User: The target is a bacterial PIN domain-containing protein.

Target sequence: MKYLLDTHAFLWAVFSPEKLSVNAKLLIKDGENLLFLSTISFWEISLKYGLGKLELTGCVPEELPEVASAMQLELLHPSPEDMASFHRLPRVAHKDPFDRLIIWQTLQNKLHLVSKDQRLSEYQPLGLKVVW

Starting minibinder: DLEESKKKIKKLFFKFKNGKISRRKGKIELKKIVKTGLELLIKLRFLKEEGIDEADARKFLKLWRS

Computed backbone of the complex, before any changes:
């Protein structure tokens, strides 16, 4: 199965795995699964870190790509086609631009999104598959 | 204790490399030592600093997700 970690799920796997659900931990530990992380998540983390809205204990944002590599996560880069077509994602209750871009990548690449965010249920009629 | 954790991971690595521990048991022991993704990077860097080939260290640490 192919899964995309949202930014919070990634950060919890890196720093605080006790905050992951039992199911999310099992998905991450199962080597039969392909796990992806969007490079947009690195941008989100770096931006919030620089604004003082996110703290990282024991590393700086620049080290997180190496952490993802050590965890054997595959990086999902934004394609020009996906970025150009982003306007087709209907605007629902969720307004965070990072989350909306990650949702769009999930849909365009037919992945399951690993996320605790209950507001993502509003995207399920659009075909978004969310696990937690 | 960081020093104890480093001793444990190095000992486990050599057991794994030398075929003295099964993949299943190595996976269990590794997960007792490494709890977070950050610790995984710290241990990778430590093994490399100890002169262990990066490919060998990564193959060993791959057990964390296996």

Expert: All structures and binding outcomes discussed here are computed, and none is an experimental measurement.

User: The first round mutates binder arginine 58 to tyrosine. In helix 4, it grazes target Ala70 and Ser69. What happens?

Expert: Predicted affinity falls, so the starting design remains the current lead. Tyrosine grazes the same residues, and the contacts do not explain the loss.

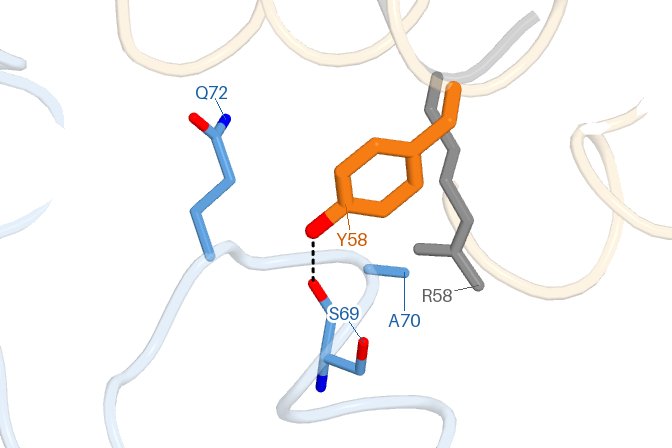
Arginine 58 to tyrosine near target Ser69, Ala70 and Gln72, with the old side chain gray, the new one orange and target residues blue. Throughout, dashed lines are the polar contacts of just the one model drawn; some don't hold up in repeat predictions, and the text doesn't count them.

User: What about arginine 45 to valine with arginine 58 to methionine? Binder Arg45, in helix 3, forms salt bridges with target Glu63 and Glu66.

Expert: Predicted binding is far weaker, and no reliable pose emerges. Valine cannot pair with those glutamates, a plausible cause, though the methionine may contribute.

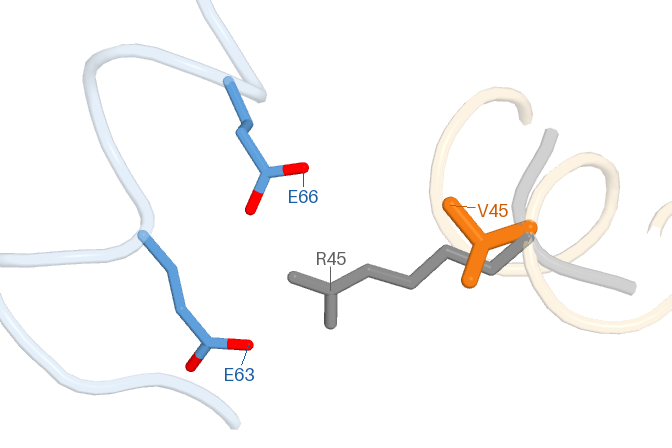
Arginine 45 to valine, overlaid on the current lead's pose, with target Glu63 and Glu66.

User: Next are leucine 44 to alanine and arginine 65 to glycine. Binder Leu44 has no stable contact. Arg65, in helix 4, hydrogen-bonds to the backbone of target Ile28, Asp30, Gly31 and Asn33 and rests against Leu35.

Expert: The modelled interface deteriorates sharply, leaving the binder's placement uncertain. Losing the arginine's side-chain hydrogen bonds is the likely reason, but the mutations are not separated.

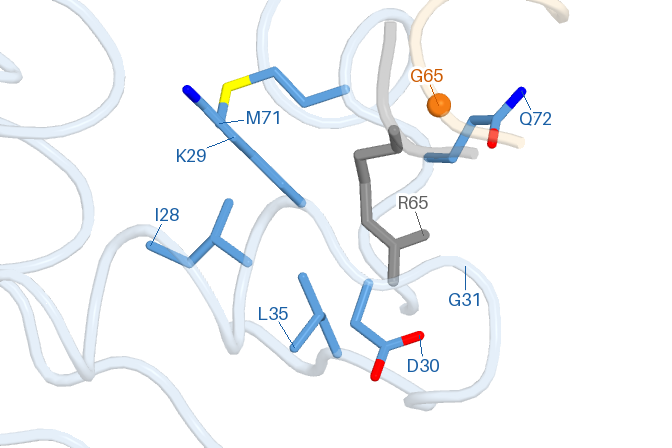
Arginine 65 to glycine beside target Ile28, Asp30, Gly31 and Leu35.

User: And changing only that residue, arginine 65 to glutamate?

Expert: This is expected to reduce affinity greatly, again without a dependable pose. Arginine can donate hydrogen bonds to backbone carbonyls, whereas glutamate cannot and would probably be repelled by them.

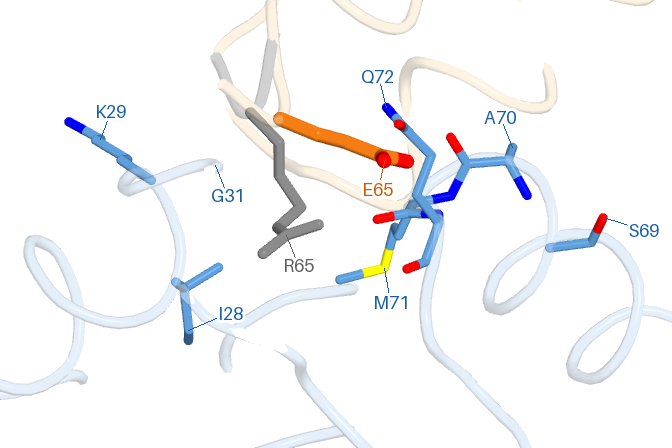
Arginine 65 to glutamate, overlaid on the current lead's pose, near target Ile28, Lys29 and Gly31.

User: How does leucine 40 to arginine fare? This helix 3 leucine sits against target Ala70 and Met71.

Expert: The predicted effect is negative. Arginine keeps only Met71, while binder Lys62 loses its backbone hydrogen bond to target Gln72 and binder Trp64 leaves Met71. A charge seems poorly suited to this nonpolar patch.

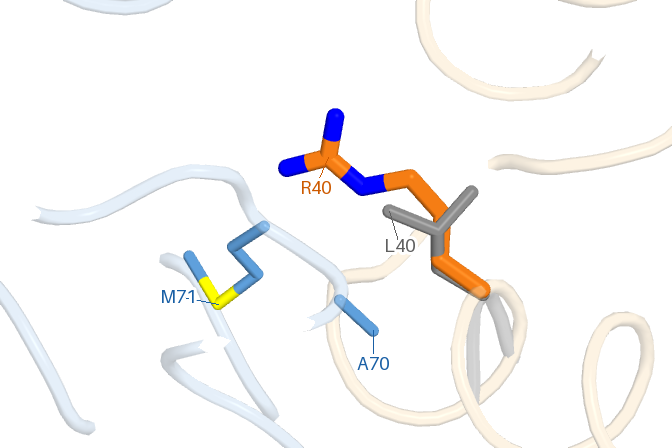
Leucine 40 to arginine with target Ala70 and Met71.

User: What about arginine 58 to threonine, at that light contact with target Ser69 and Ala70?

Expert: Predicted affinity is essentially unchanged, and the current lead stays. Threonine makes no lasting contact, while binder Arg65 gains packing against target Ile28 and Lys29. Arg58 appears dispensable here, although not every replacement is tolerated.

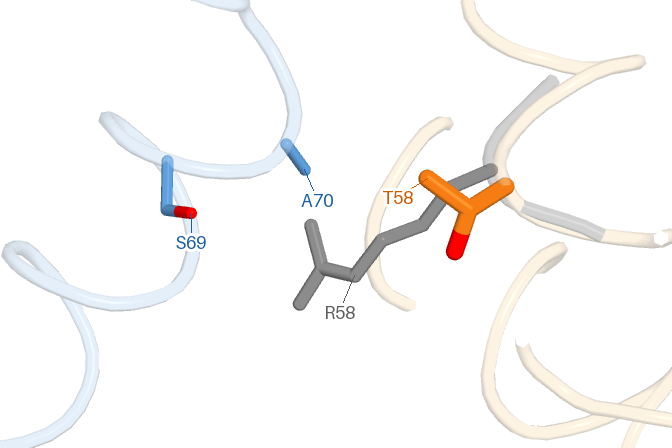
Arginine 58 to threonine near target Ser69 and Ala70.

User: Now leucine 41 to glutamine, in helix 3. The leucine lies against target Glu66 and Val67.

Expert: Predicted affinity falls steeply, and the complex has no trustworthy arrangement. Glutamine probably offers too little nonpolar surface to cover target Val67.

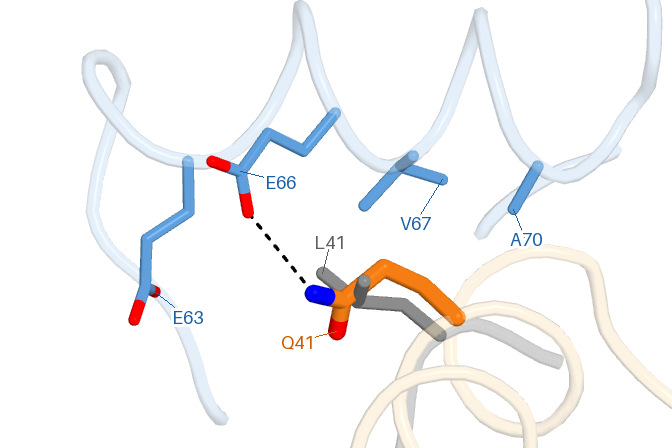
Leucine 41 to glutamine with target Glu63, Glu66, Val67 and Ala70.

User: What does leucine 38 to serine do? Near the start of helix 3, this leucine contacts target Phe15, Gly58 and Cys59, and its backbone hydrogen-bonds to that of Val14.

Expert: It is expected to reduce affinity severely, and no pose is convincing. Small, polar serine would leave this largely hydrophobic site unfilled.

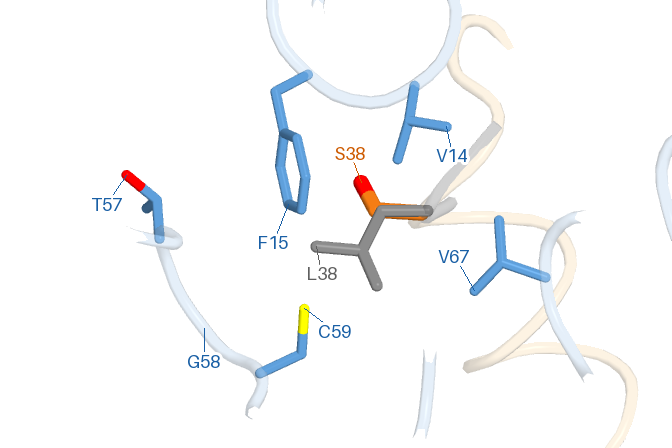
Leucine 38 to serine among target Val14, Phe15, Gly58 and Cys59.

User: And leucine 38 to valine, at the same site?

Expert: Predicted binding is again much weaker, with no settled pose. Hydrophobicity alone seems insufficient: valine is shorter and branches next to the backbone, so it may not reach where leucine does.

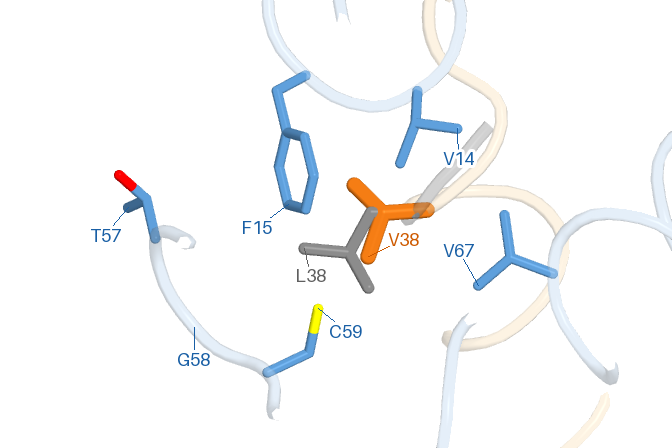
Leucine 38 to valine among target Val14, Phe15, Gly58 and Cys59.

User: Next is lysine 43 to alanine, in helix 3. The lysine has no persistent contact with the target.

Expert: Predicted affinity rises, and this variant becomes the current lead. Alanine makes no stable contact either, so the interface offers no explanation. Its preference for helices might steady helix 3.

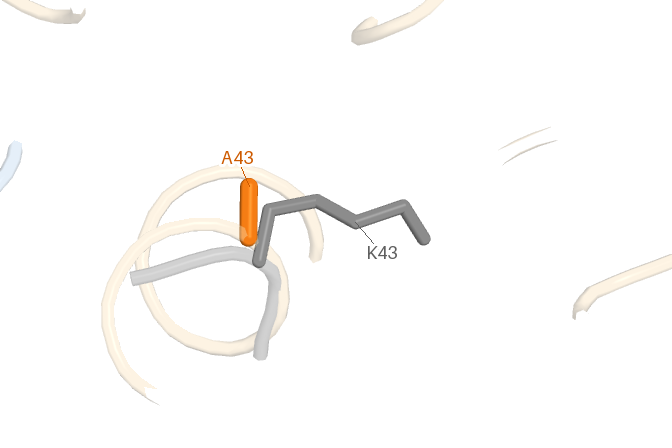
Lysine 43 to alanine, with no target residue close enough to show.

User: What about leucine 41 to tyrosine with isoleucine 42 to arginine? Binder Leu41 covers target Glu66 and Val67, while Ile42 has no regular partner.

Expert: The modelled interface improves, and both mutations join the current lead. Tyr41 keeps those contacts and also packs against and hydrogen-bonds to target Glu63. Arg42 hydrogen-bonds to the backbone of target Gly58. Binder Leu38 trades packing on target Gly58 for Val14, Arg45 loses target Glu66, and Trp64 loses target Met71. The ring plausibly preserves nonpolar cover while its hydroxyl adds a polar link, but either mutation could account for the gain.

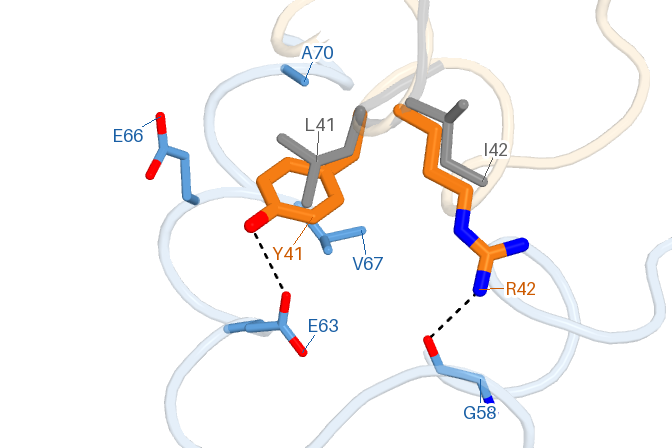
Leucine 41 to tyrosine and isoleucine 42 to arginine with target Gly58, Glu63, Glu66 and Val67.

User: Then leucine 38 to isoleucine with tyrosine 41 to lysine? Binder Leu38 now nestles against target Val14, Phe15 and Cys59, and Tyr41 has the contacts just described.

Expert: The predicted effect is strongly negative. Ile38 keeps the backbone hydrogen bond but none of the packing. Lys41 still touches target Glu66 and Val67 and forms a salt bridge with Glu63, while binder Arg45 switches from Glu63 to Glu66. Binder Thr36 loses a hydrogen bond to the target Val14 backbone. Isoleucine branches like valine, suggesting a similar misfit, though lysine may share the blame.

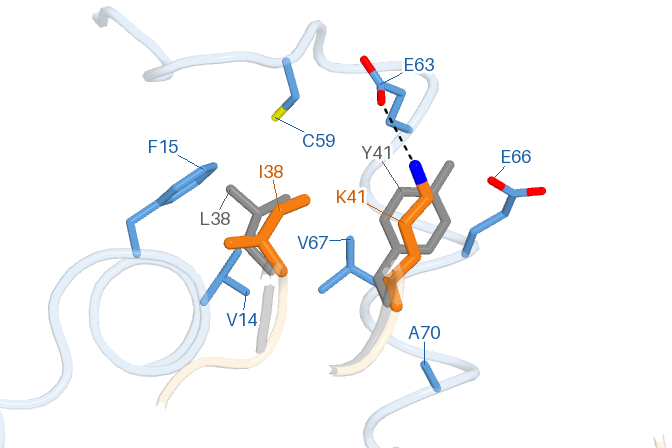
Leucine 38 to isoleucine and tyrosine 41 to lysine with target Val14, Phe15, Cys59, Glu63 and Val67.

User: How about lysine 35 to proline? It sits in the loop before helix 3, brushing target Pro17 and Lys29.

Expert: Predicted binding is weaker. Proline brushes only Pro17. Binder Trp64 regains target Met71, but Thr36 loses its hydrogen bond to target Val14. Proline may shift the loop, with a cost that could depend on its surroundings.

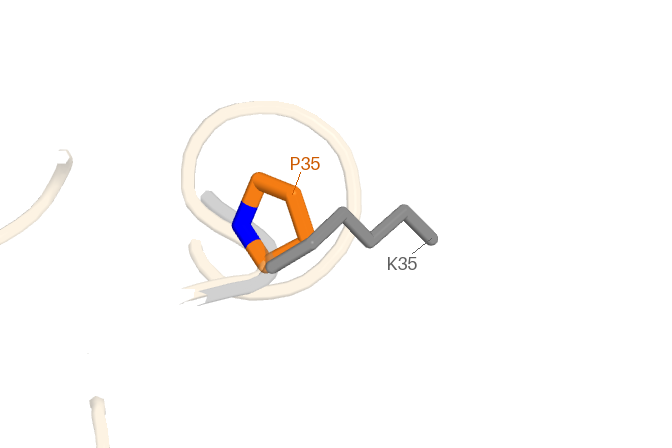
Lysine 35 to proline, with no target residue close enough to show.

User: Now threonine 36 to isoleucine with leucine 40 to phenylalanine. Binder Thr36 has that bond to target Val14 and touches Pro17, and Leu40 rests on target Ala70 and Met71.

Expert: The modelled interface deteriorates badly. Phe40 keeps leucine's partners, but Ile36 moves to target Ala13, Lys25, Ile28 and Lys29. Binder Leu38 leaves target Phe15 and Cys59 for Val67, Arg42 loses target Gly58, and Glu54 approaches the like-charged target Glu66. The missing hydroxyl or the added bulk may displace helix 3.

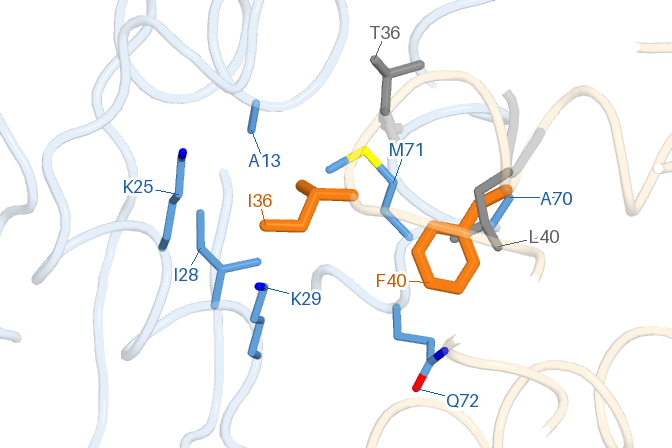
Threonine 36 to isoleucine and leucine 40 to phenylalanine with target Ala13, Ile28, Lys29, Ala70 and Met71.

User: What of glycine 37 to isoleucine with leucine 61 to tyrosine? Binder Gly37 makes a backbone hydrogen bond with target Ala13, and Leu61 skims target Gln72.

Expert: Predicted affinity drops heavily, and the binder cannot be placed with confidence. Glycine probably lets the backbones approach too closely for isoleucine to fit, though the tyrosine's share is unknown.

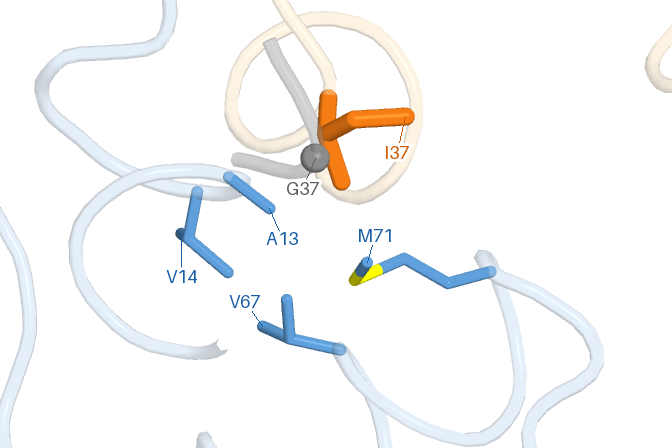
Glycine 37 to isoleucine near target Ala13, Val14, Val67 and Met71.

User: And aspartate 1 to serine? This terminal residue has no consistent target contact.

Expert: The predicted effect is neutral, so it is not kept. Serine also stays clear of the target. Binder Glu54 nears target Glu66 here too, without evident cost.

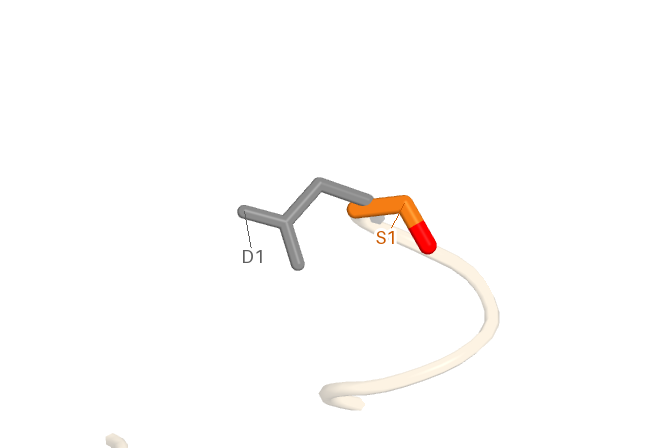
Aspartate 1 to serine, with no target residue close enough to show.

User: Next, lysine 31 to asparagine, in helix 2. In the current lead, it only just reaches target Lys29.

Expert: This is expected to enhance affinity, and it is carried forward. Asn31 hydrogen-bonds to target Lys29. Replacing a positive charge beside another with a neutral hydrogen-bonding group probably explains the gain.

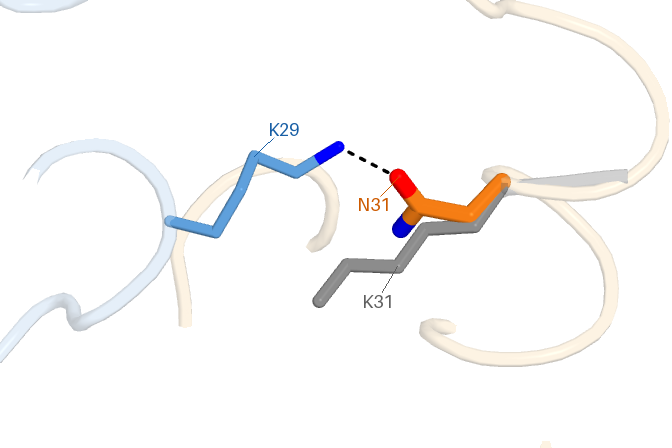
Lysine 31 to asparagine beside target Lys29.

User: What about leucine 61 to threonine with arginine 65 to tyrosine? Binder Leu61 skims target Gln72, while Arg65 keeps its hydrogen-bond network and touches target Leu35 and Gln72.

Expert: Predicted affinity falls. Thr61 makes no steady contact. Tyr65 retains the backbone bond to target Gly31, lies against Lys29, Met71 and Gln72, and hydrogen-bonds to the Met71 backbone, but the bonds to Ile28, Asp30 and Asn33 vanish. Binder Arg58 also loses a salt bridge it has by now formed with target Glu66. The ring seems only a partial substitute for arginine, although threonine may contribute.

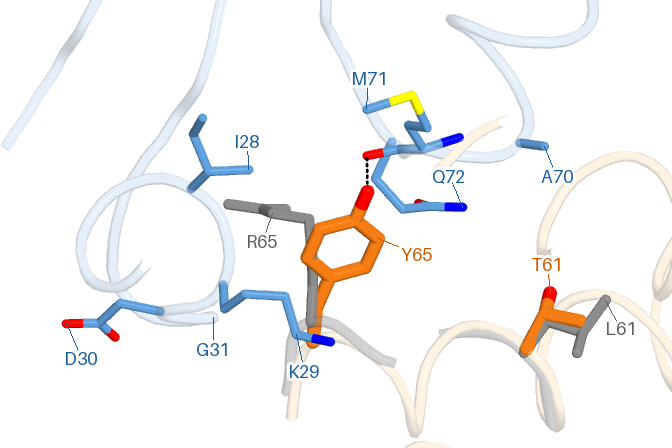
Leucine 61 to threonine and arginine 65 to tyrosine with target Ile28, Lys29, Gly31, Met71 and Gln72.

User: What does lysine 35 to proline do in this current lead, where the lysine brushes only target Pro17?

Expert: Predicted binding holds about level, and the mutation is not adopted. Proline grazes target Pro17 and Lys29, binder Gly37 gains a backbone hydrogen bond with target Val14, and Arg65 gains contact with target Lys29. The earlier penalty may depend on background, but proline helps in neither case.

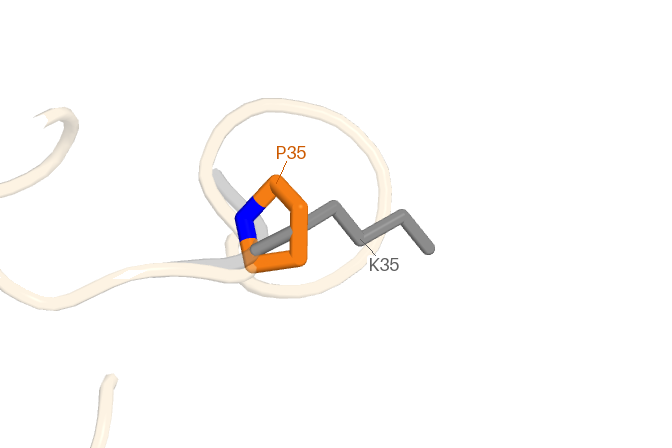
Lysine 35 to proline in the Asn31 design, with no target residue close enough to show.

User: Which design comes out best?

Expert: The current lead, combining lysine 31 to asparagine, leucine 41 to tyrosine, isoleucine 42 to arginine and lysine 43 to alanine. Its predicted binding is far stronger than the starting design's, with a confidently modelled interface.

Final sequence: DLEESKKKIKKLFFKFKNGKISRRKGKIELNKIVKTGLELYRALRFLKEEGIDEADARKFLKLWRS

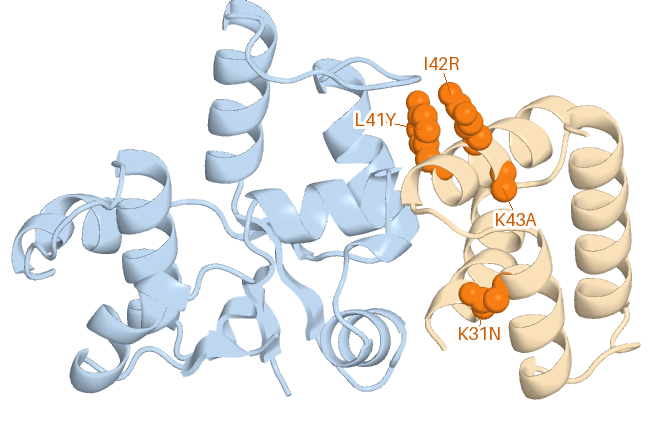
The final complex, with the target pale blue, the binder pale orange and side chains that differ from the start as orange spheres.

User: So what does this target want from a binder?

Expert: The predictions favor a closely fitted helix 3: Leu38 against target Val14, Phe15, Gly58 and Cys59, Leu40 on target Ala70 and Met71, and substantial nonpolar surface at position 41 over target Val67. Tyr41 and Arg42 are favored as a pair, hydrogen-bonding to target Glu63 and the Gly58 backbone. Binder Arg65 supplies hydrogen bonds to the target backbone from Ile28 to Asn33, Asn31 suits target Lys29, and Ala43 helps without direct contact. Binder Thr36, Gly37 and Arg45 look worth keeping, though each changes only alongside another mutation.

The predictions argue against serine or beta-branched side chains at binder position 38, arginine at 40, glutamine at 41, tyrosine at 58, and any replacement at 65, above all an acidic one, that gives up arginine's hydrogen bonds.